A lysine stands amid the helical surface that this antibody Fv faces on a DUF1904 domain-containing protein from Fictibacillus arsenicus, offering both a positive charge and a long nonpolar stem. Predicted interface quality underlies every statement about binding here, and neither structures nor outcomes have been measured.

The target sequence is: MPFIRFTGFNRETLEIFAPSLIEKIATIANIQKDTIKLELHKTEPLTQSPPSIEILIFPRDQQTFDSLSSLIYEILSKYGYTNVHIFFQLLSPLLYYKNGVSIDESIYFKKFNS

The starting Fv is: VH: EVQLVESGGGLVQPGGSLRLSCAASGFTFSDYDMSWVRQAPGKGPEWVANILRAPSNTHYVDSVKGRFTISRDNAKNSLYLQMNSLRAEDTAVYYCARNDHGVFYFDYWGQGTLVTVSS VL: DIQMTQSPSSLSASVGDRVTVTCRASEFVYNDLNWYQQKPGKAPKVLIYAANFLQSGVPSRFSGSGSGTDFTLTISSLQPEDFATYYCQQDLTISGTFGQGTKLEIK

Backbone model:
């Protein structure tokens, strides 16, 4: 499910490490690789703005978010991105729709709790 | 200075059990993912198990899944590997290793503890 | 599973020589390739991560190059303490496959 939105980044640099990032995020978040969407968002900042990463994801424990943030920072710092702001937007499975059908919370919890 | 010290290795018969321990110091243990890596005589290293800083998030190589359990106690700065139903092919030096911030390479290793599984 | 093949399996060299060791991945691993040094009776020590980044405290005579499937570790001027076994490891996946090793011996 996660959408990962990069703002203030260079496309060519992101493409170098994107596959590695996808593989490791899938492991940490315990999800399938093909559900991860990486997006480059082009903006025109009106104020001084650091590069940022917005992560739209279903709820997880705090330690998972800490691990995801550390991974992303570690990879990015190798490519010169050391002042990056990372933040999460928590989505509800009940309000997430695919092909007009919501992902029911009971189906979601059955899959991960059974 | 980062230090990792393994203990609990020894000689055991096939089907037996051992519990390995690793004492960590010189870094904030609870901030790091940890792994066990083994090396059979004359062979290259093989990753065995990983536990994230979120301790319920664990991963295993297929050959040990269901037999080995990785765990950690952040209050004691300790990593553990419970090894059950041991087989001859589990004979190796077992290393405690630190993963660098969610990546899968090992930036610090202990000196290892020898596990020998033999009749 | 991603297989890592090192070449040569062993080599002999003299102090001061330039030495190269190669590693080939069976699948594309991008820049997720690390190099380790191991001396007898000791744990491996990481030298190079992400194909070409030198780990802190490792002498600058060590360097890594390559991407994708073909990678090289170079020692520019061999020192007595460099005689060891060298391993490559892919870390694209958590299984973190190592090569079989290259033993570097004194001539």
């Amino acid at each position: 499910m996660p959408f990962i939105r990069f703002t203030g980044f260079n496309r060519e640099t992101l493409e170098i490490f994107a596959p590695s990032l996808i593989e490791k995020i899938a492991t940490i978040a315990n999800i399938q690789k093909d559900t991860i969407k990486l997006e480059l968002h082009k903006t025109e900042p009106l104020t001084q703005s650091p590069p940022s990463i917005e992560i739209l994801i279903f709820p997880r424990d705090q330690q998972t978010f800490d691990s995801l943030s550390s991974l992303i920072y570690e990879i990015l710092s190798k490519y010169g991105y050391t002042n990056v702001h990372i933040f999460f937007q928590l989505l509800s499975p009940l309000l997430y729709y695919k092909n007009g059908v919501s992902i029911d919370e009971s189906i979601y919890f059955k899959k991960f709790n059974s | 200075e980062v230090q990792l010290v393994e203990s609990g290795g020894g000689l055991v018969q096939p089907g037996g059990s051992l519990r390995l321990s690793c004492a960590a110091s010189g870094f904030t243990f609870s901030d790091y993912d940890m792994s066990w890596v083994r090396q059979a005589p004359g062979k290259g290293p093989e990753w065995v198990a990983n536990i994230l800083r979120a301790p319920s998030n664990t991963h295993y190589v297929d050959s040990v899944k269901g037999r080995f359990t990785i765990s950690r106690d952040n209050a004691k700065n300790s990593l553990y590997l419970q090894m059950n139903s041991l087989r001859a092919e589990d004979t190796a030096v077992y290393y405690c290793a630190r993963n660098d911030h969610g990546v899968f390479y090992f930036d610090y290793w202990g000196q290892g503890t020898l596990v020998t599984v033999s009749s | 599973d991603i297989q890592m093949t090192q070449s040569p399996s062993s080599l002999s060299a003299s102090v001061g020589d330039r030495v190269t060791v190669t590693c080939r991945a069976s699948e594309f691993v991008y820049n997720d390739l690390n190099w380790y040094q191991q001396k007898p009776g000791k744990a491996p020590k990481v030298l190079i991560y992400a194909a070409n980044f030198l780990q802190s405290g490792v002498p600058s005579r060590f360097s890594g190059s390559g991407s994708g499937t073909d990678f090289t570790l170079t020692i520019s001027s061999l020192q007595p303490e460099d005689f060891a076994t060298y391993y490559c490891q892919q870390d694209l996946t958590i299984s973190g496959t190592f090569g079989q090793g290259t033993k570097l011996e004194i001539k």

Binder residues carry H: or L: for the heavy or light chain, numbered sequentially along each, and target residues have no prefix. The lysine is K24. At the start, the light chain reaches P19, S20, E23 and K78, CDR-H2 meets I28 and the stretch from Q63 to S70, and both chains touch K24 and T27. Each round mutates the incumbent, the best design so far, and is judged against it.

Round 1 tries L:F53→N in CDR-L2, and the result is a far poorer predicted binder. The phenylalanine rests against K78, whereas the variant cannot be placed on the target with confidence. A short polar amide is probably a weak substitute for a nonpolar surface beside the lysine's stem.

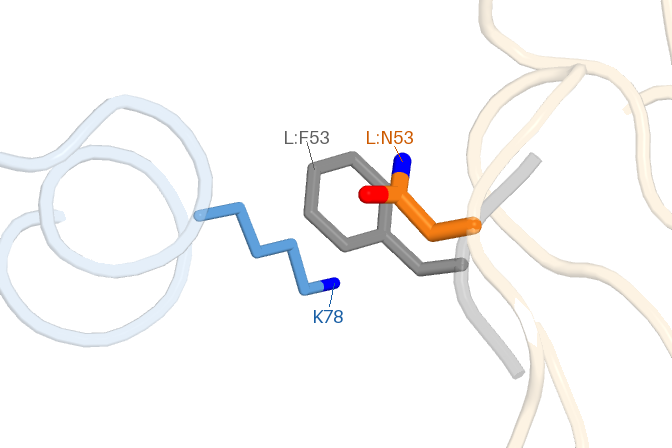
L:F53→N is shown beside K78, with the old side chain gray, the new one orange and target residues blue. Dashes in these pictures mark polar contacts in a single prediction; the discussion ignores those that don't recur across predictions.

In round 2, L:T93→K in CDR-L3 is expected to reduce affinity sharply. The threonine only grazes E23. A lysine might seem a natural partner for that glutamate, but the model finds no reliable pose, so there is no evidence of a salt bridge, and the contacts leave the loss unexplained.

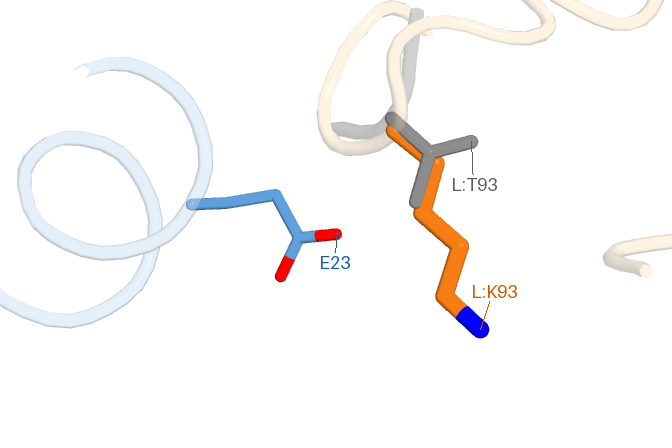
L:T93→K is shown near E23, with the variant laid onto the incumbent's pose.

Round 3 brings H:G102→M to CDR-H3, which is predicted to be very harmful. The glycine lies just within reach of K24, I28 and L71, and with methionine the binding mode becomes uncertain. There may be no room for a side chain here, or the loop may need a backbone shape that glycine adopts easily.

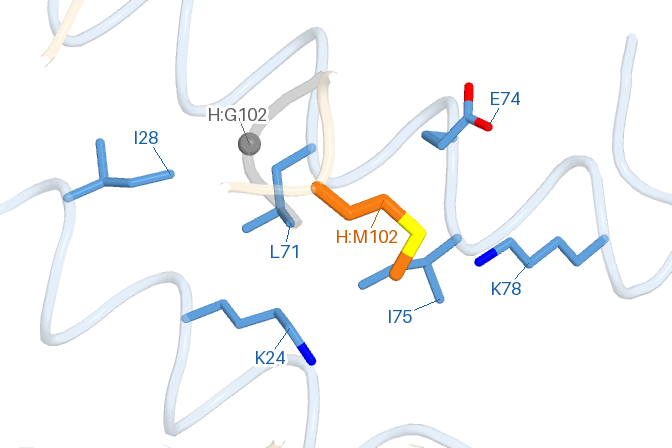
H:G102→M is shown among K24, I28, L71, E74, I75 and K78.

L:Y30→F, the CDR-L1 mutation of round 4, gives a poorer predicted binder. Both rings lie against P19, a common arrangement for aromatics and proline. Only the hydroxyl is removed, so it seems to contribute something, although the contacts do not show what.

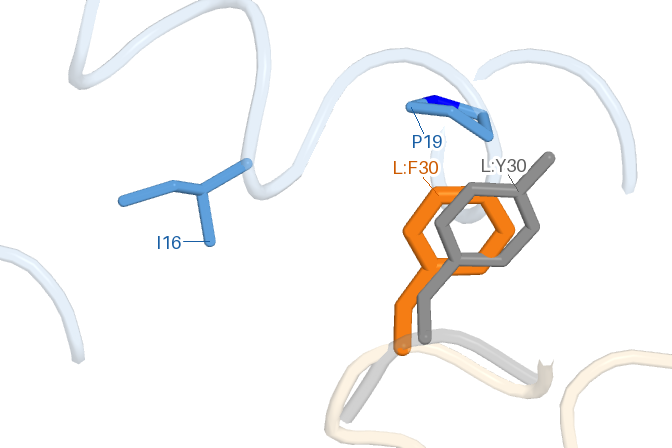
L:Y30→F is shown with I16 and P19.

Round 5 combines H:N99→E + L:V29→I + L:D32→E, and predicted affinity falls steeply. The first two positions have no lasting contact with the target, while L:D32 in CDR-L1 hydrogen-bonds to S20 and forms a salt bridge with K24. The variant has no dependable pose. Glutamate keeps the charge but may overshoot those partners, though either companion mutation could also be responsible.

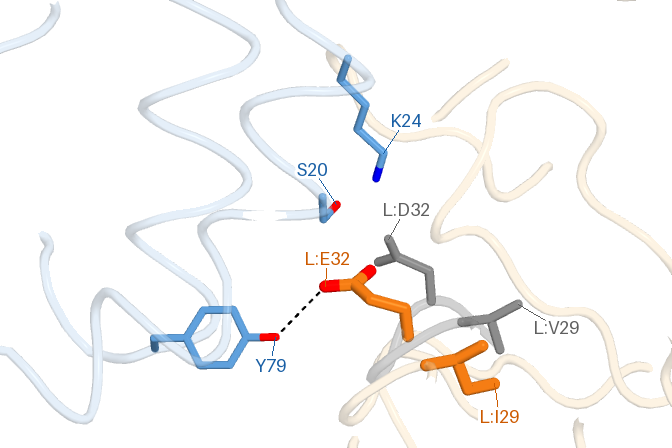
L:D32→E and L:V29→I are shown with S20, K24 and Y79.

Round 6 makes H:V103→L in CDR-H3, which is expected to enhance affinity and becomes the incumbent. Valine sits against K24, whereas the longer leucine reaches L71 and I75, plausibly burying more of the target's hydrophobic surface. Elsewhere, L:L92 gains a backbone hydrogen bond to K24, and H:R53 gives up its hydrogen bond to S70.

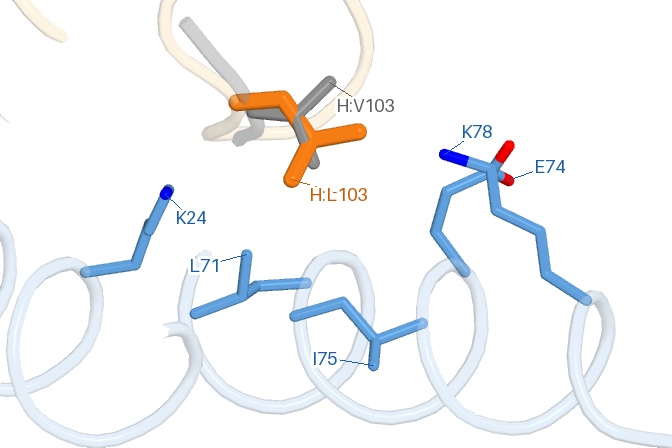
H:V103→L is shown with K24, L71, E74, I75 and K78.

With H:H101→S + H:F104→W + L:N31→F, round 7 yields a better predicted binder, and all three mutations are carried forward. In CDR-H3, serine only brushes S70 and E74 where histidine leaned on E74, and tryptophan keeps the phenylalanine's contacts with K24 and T27 while extending to I28. In CDR-L1, L:F31 trades the asparagine's hydrogen bond to Y79 for packing on F17 and S20.

Nearby, H:R53 gains a hydrogen bond to S67, L:T93 settles against E23, and H:L103 leaves L71. Broader aromatic coverage is a reasonable explanation for the gain, but this round cannot divide the credit.

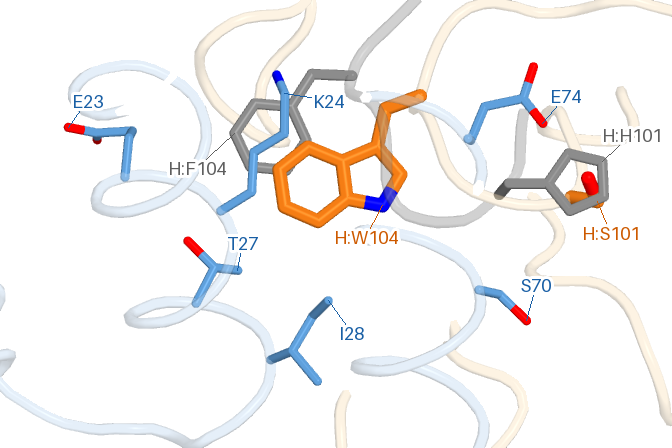
H:F104→W and H:H101→S are shown with E23, K24, T27, I28, S70 and E74.

Round 8 tests H:N57→K in CDR-H2, a mutation predicted to be strongly harmful. Lysine still hydrogen-bonds to the backbone of I28, and H:L103 picks up K78. However, H:R53 loses its bond to S67, H:W104 leaves I28, and L:T93 leaves E23. The longer side chain may preserve its own bond at the cost of shifting its neighbors.

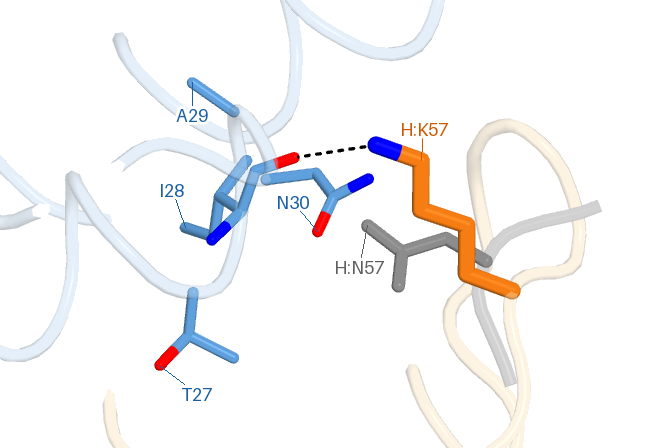
H:N57→K is shown beside T27, I28, A29 and N30.

In round 9, H:D31→S in CDR-H1 is predicted to be harmless but no real help, so the incumbent stays. Neither residue keeps up a contact with the target, which fits the indifference to losing this charge.

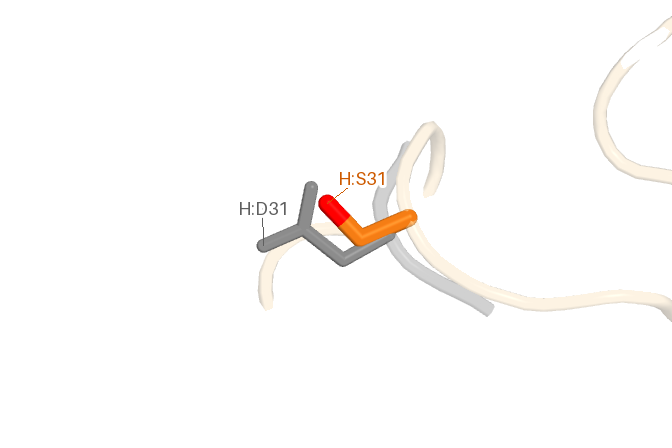
H:D31→S is shown, with no target residue close enough to draw.

Round 10 returns to CDR-L2 with L:F53→I, which is predicted to be helpful and gives the new incumbent. Isoleucine lies against K78 as phenylalanine did. Around it, L:F31 gains K78 and Y79 and H:R53 packs on Q63, while H:L103 loses I75 and the framework residue L:Y49 loses K78. Taken with the asparagine of round 1, this suggests that the position needs a nonpolar side chain but not a ring. The smaller one may let L:F31 settle closer.

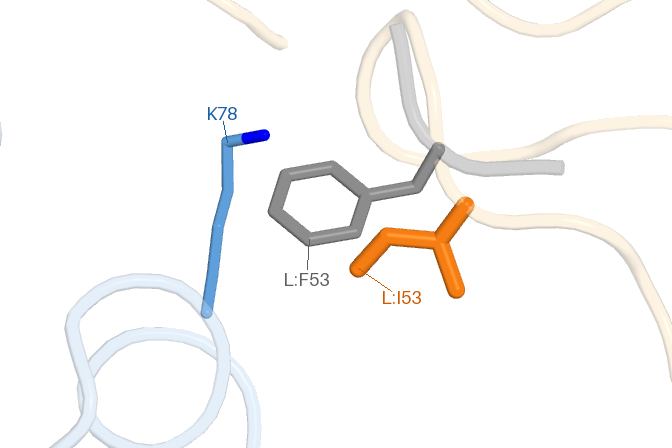
L:F53→I is shown beside K78.

L:S95→E, in round 11, leaves predicted affinity about where it was and is not kept. This CDR-L3 position stays clear of the target with either side chain. H:L103 regains I75, with no evident benefit.

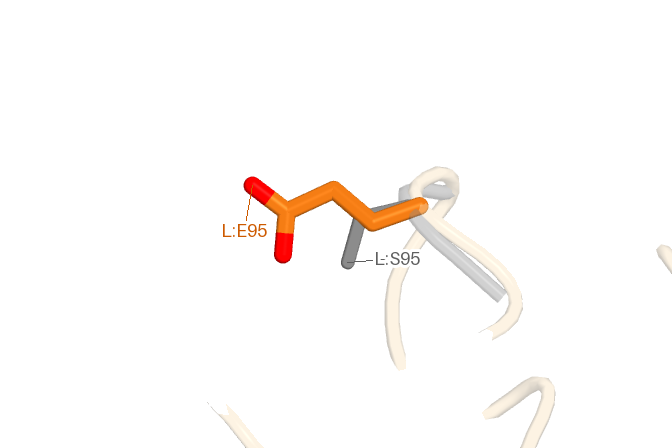
L:S95→E is shown, with no target residue within drawing range.

Round 12 substitutes H:R53→N in CDR-H2 and produces a much poorer predicted binder. Asparagine retains the hydrogen bond to S67 but not the arginine's packing along Q63 and S67. Farther off, H:N57 loses a bond to the backbone of T27, and L:F31 slips from F17 and S20 toward I16. A new backbone bond from H:S101 to S70 does not compensate. The arginine's long body appears to matter beyond its hydrogen bond.

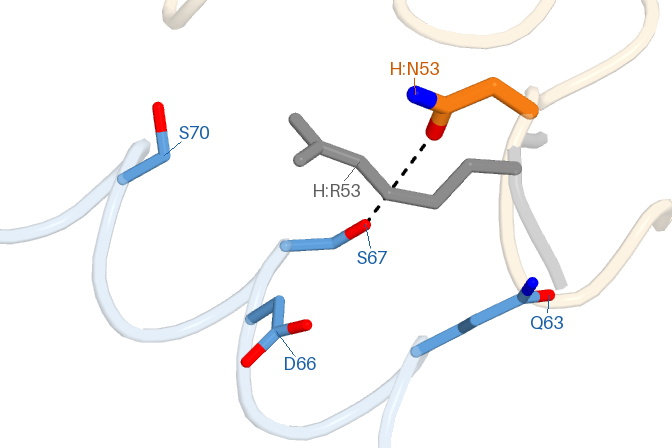
H:R53→N is shown with Q63, D66, S67 and S70.

For round 13, H:W104→Y is expected to reduce affinity greatly. Tryptophan spans K24, T27 and I28, while tyrosine keeps K24, hydrogen-bonds to T27 and no longer reaches I28. H:R53 also loses Q63, and L:F31 again exchanges F17 and S20 for I16. The broad indole seems to be worth more here than an added polar bond, although the original phenylalanine is never compared with it in isolation.

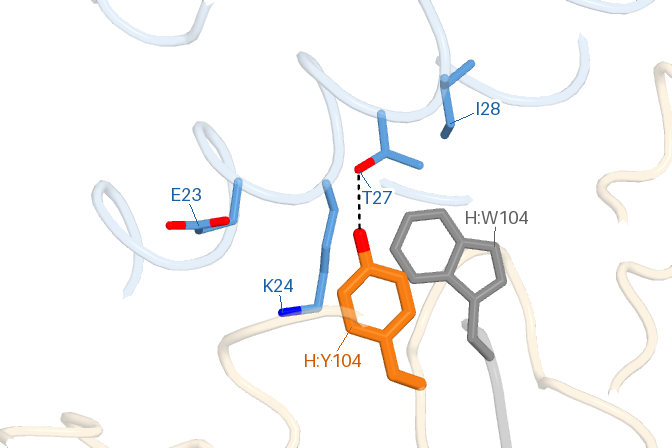
H:W104→Y is shown with E23, K24, T27 and I28.

Round 14 introduces H:L103→G, and the design is a far poorer predicted binder. In the incumbent the leucine now rests on E74, whereas glycine scarcely meets K24 and L71. H:R53 and L:F31 lose the same contacts as in round 13. Since leucine also outperforms valine, its bulk probably fills space between the helices, even though its closest partner varies. Glycine may loosen the loop as well.

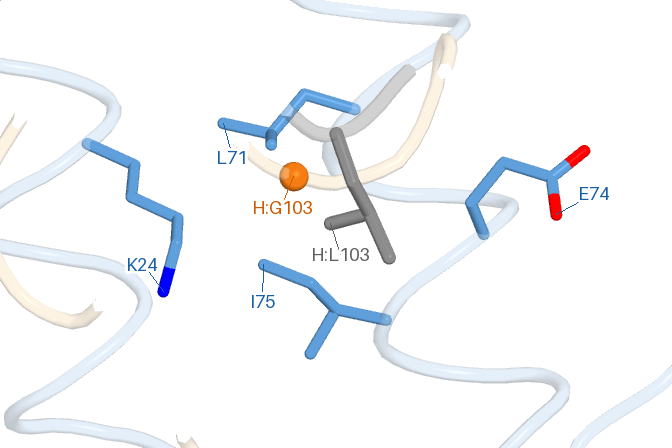
H:L103→G is shown with K24, L71, E74 and I75.

The set in round 15, H:L52→W + H:S101→A + L:Y30→L, is predicted to be severely harmful. Beforehand, H:L52 in CDR-H2 packs on I28, H:S101 skims S70 and E74, and L:Y30 covers P19. Afterward there is no trustworthy pose to inspect. Crowding at I28 and loss of the ring on P19 are both plausible causes, but the mutations cannot be separated.

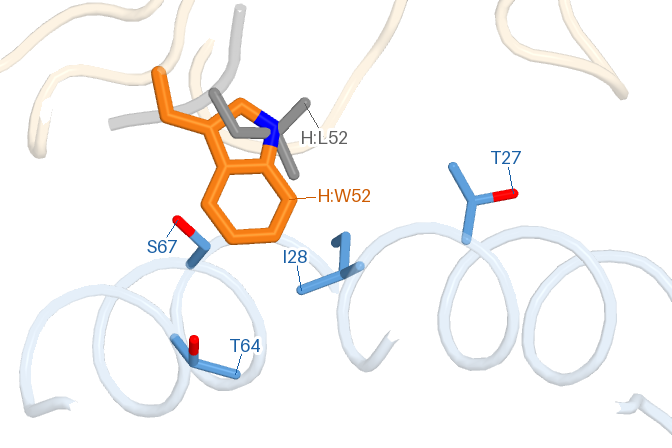
H:L52→W is shown with T27, I28, T64 and S67.

Round 16 applies L:Y30→S + L:D32→P + L:L92→E, with a large drop in expected affinity. These replace the ring on P19, the aspartate bonded to S20 and K24, and a CDR-L3 leucine lying on S20 and E23. The model cannot settle how the variant sits. Proline cannot form the salt bridge and glutamate could repel E23, but no single mutation can be blamed.

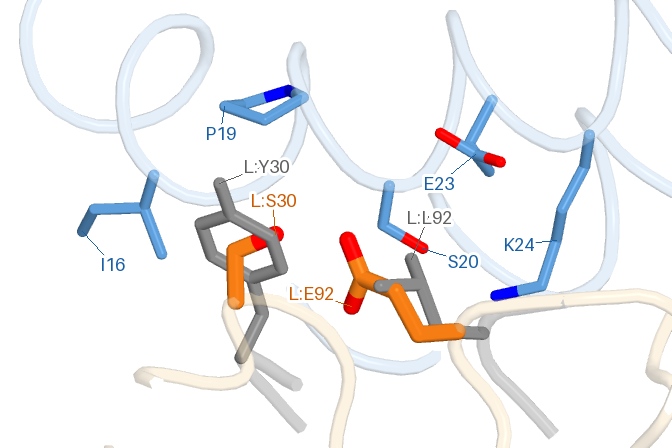
L:L92→E and L:Y30→S are shown with I16, P19, S20, E23 and K24, with the variant laid onto the incumbent's pose.

In round 17, L:F31→Q is expected to reduce affinity. The phenylalanine nestles among F17, S20, I75, K78 and Y79, and glutamine retains only K78. A flexible polar side chain seems ill suited to this largely hydrophobic patch, which supports a role for the ring introduced in round 7.

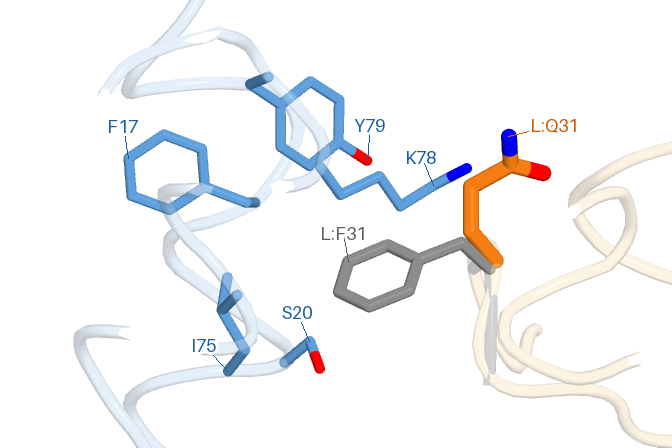
L:F31→Q is shown among F17, S20, I75, K78 and Y79.

Round 18 tries H:R53→T, giving a much poorer predicted binder. Like asparagine, threonine keeps the hydrogen bond to S67 and forfeits the packing on Q63 and S67. That bond alone is evidently insufficient, though both substitutes remove length and positive charge together, so either could matter.

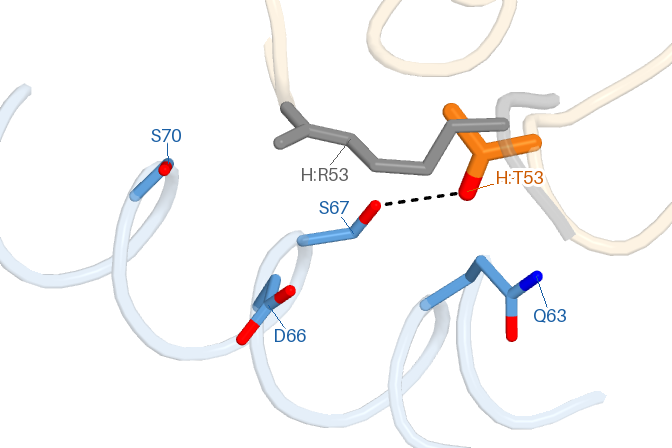
H:R53→T is shown with Q63, D66, S67 and S70.

The best design overall is the incumbent from round 10, a far better predicted binder than the start, with a confidently modelled interface. It carries H:H101→S + H:V103→L + H:F104→W + L:N31→F + L:F53→I.

Its sequence is: VH: EVQLVESGGGLVQPGGSLRLSCAASGFTFSDYDMSWVRQAPGKGPEWVANILRAPSNTHYVDSVKGRFTISRDNAKNSLYLQMNSLRAEDTAVYYCARNDSGLWYFDYWGQGTLVTVSS VL: DIQMTQSPSSLSASVGDRVTVTCRASEFVYFDLNWYQQKPGKAPKVLIYAANILQSGVPSRFSGSGSGTDFTLTISSLQPEDFATYYCQQDLTISGTFGQGTKLEIK

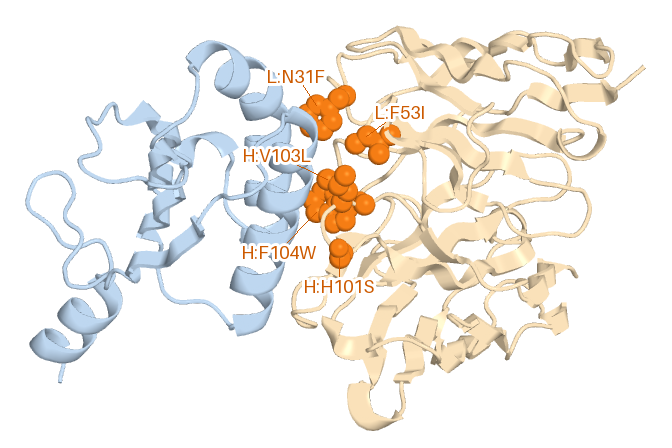
The final complex is shown with the target pale blue, the binder pale orange and the side chains that differ from the start as orange spheres.

Against this target, the predictions favor nonpolar coverage of the helices, including the stems of their charged residues. That means tryptophan at H:104 across K24, T27 and I28, leucine at H:103 near E74, phenylalanine at L:31 among F17, I75 and Y79, and isoleucine at L:53 against K78. Around these, they favor arginine at H:53 along Q63 and S67, asparagine at H:57 on the backbone of T27 and I28, tyrosine at L:30 over P19, and glycine at H:102. L:D32, paired with S20 and K24, looks worth keeping, as do H:L52 and L:L92, although all three change only alongside other mutations.

The predictions argue against polar replacements at L:31 and L:53, smaller residues at H:53 and H:103, tyrosine at H:104, methionine at H:102, and lysine at H:57 or L:93. H:31 and L:95 tolerate the changes tried, and the like-charge pairing of H:D100 with E74 remains untested. Above all, keeping or adding a hydrogen bond does not rescue predicted affinity at this site when the surrounding packing is lost.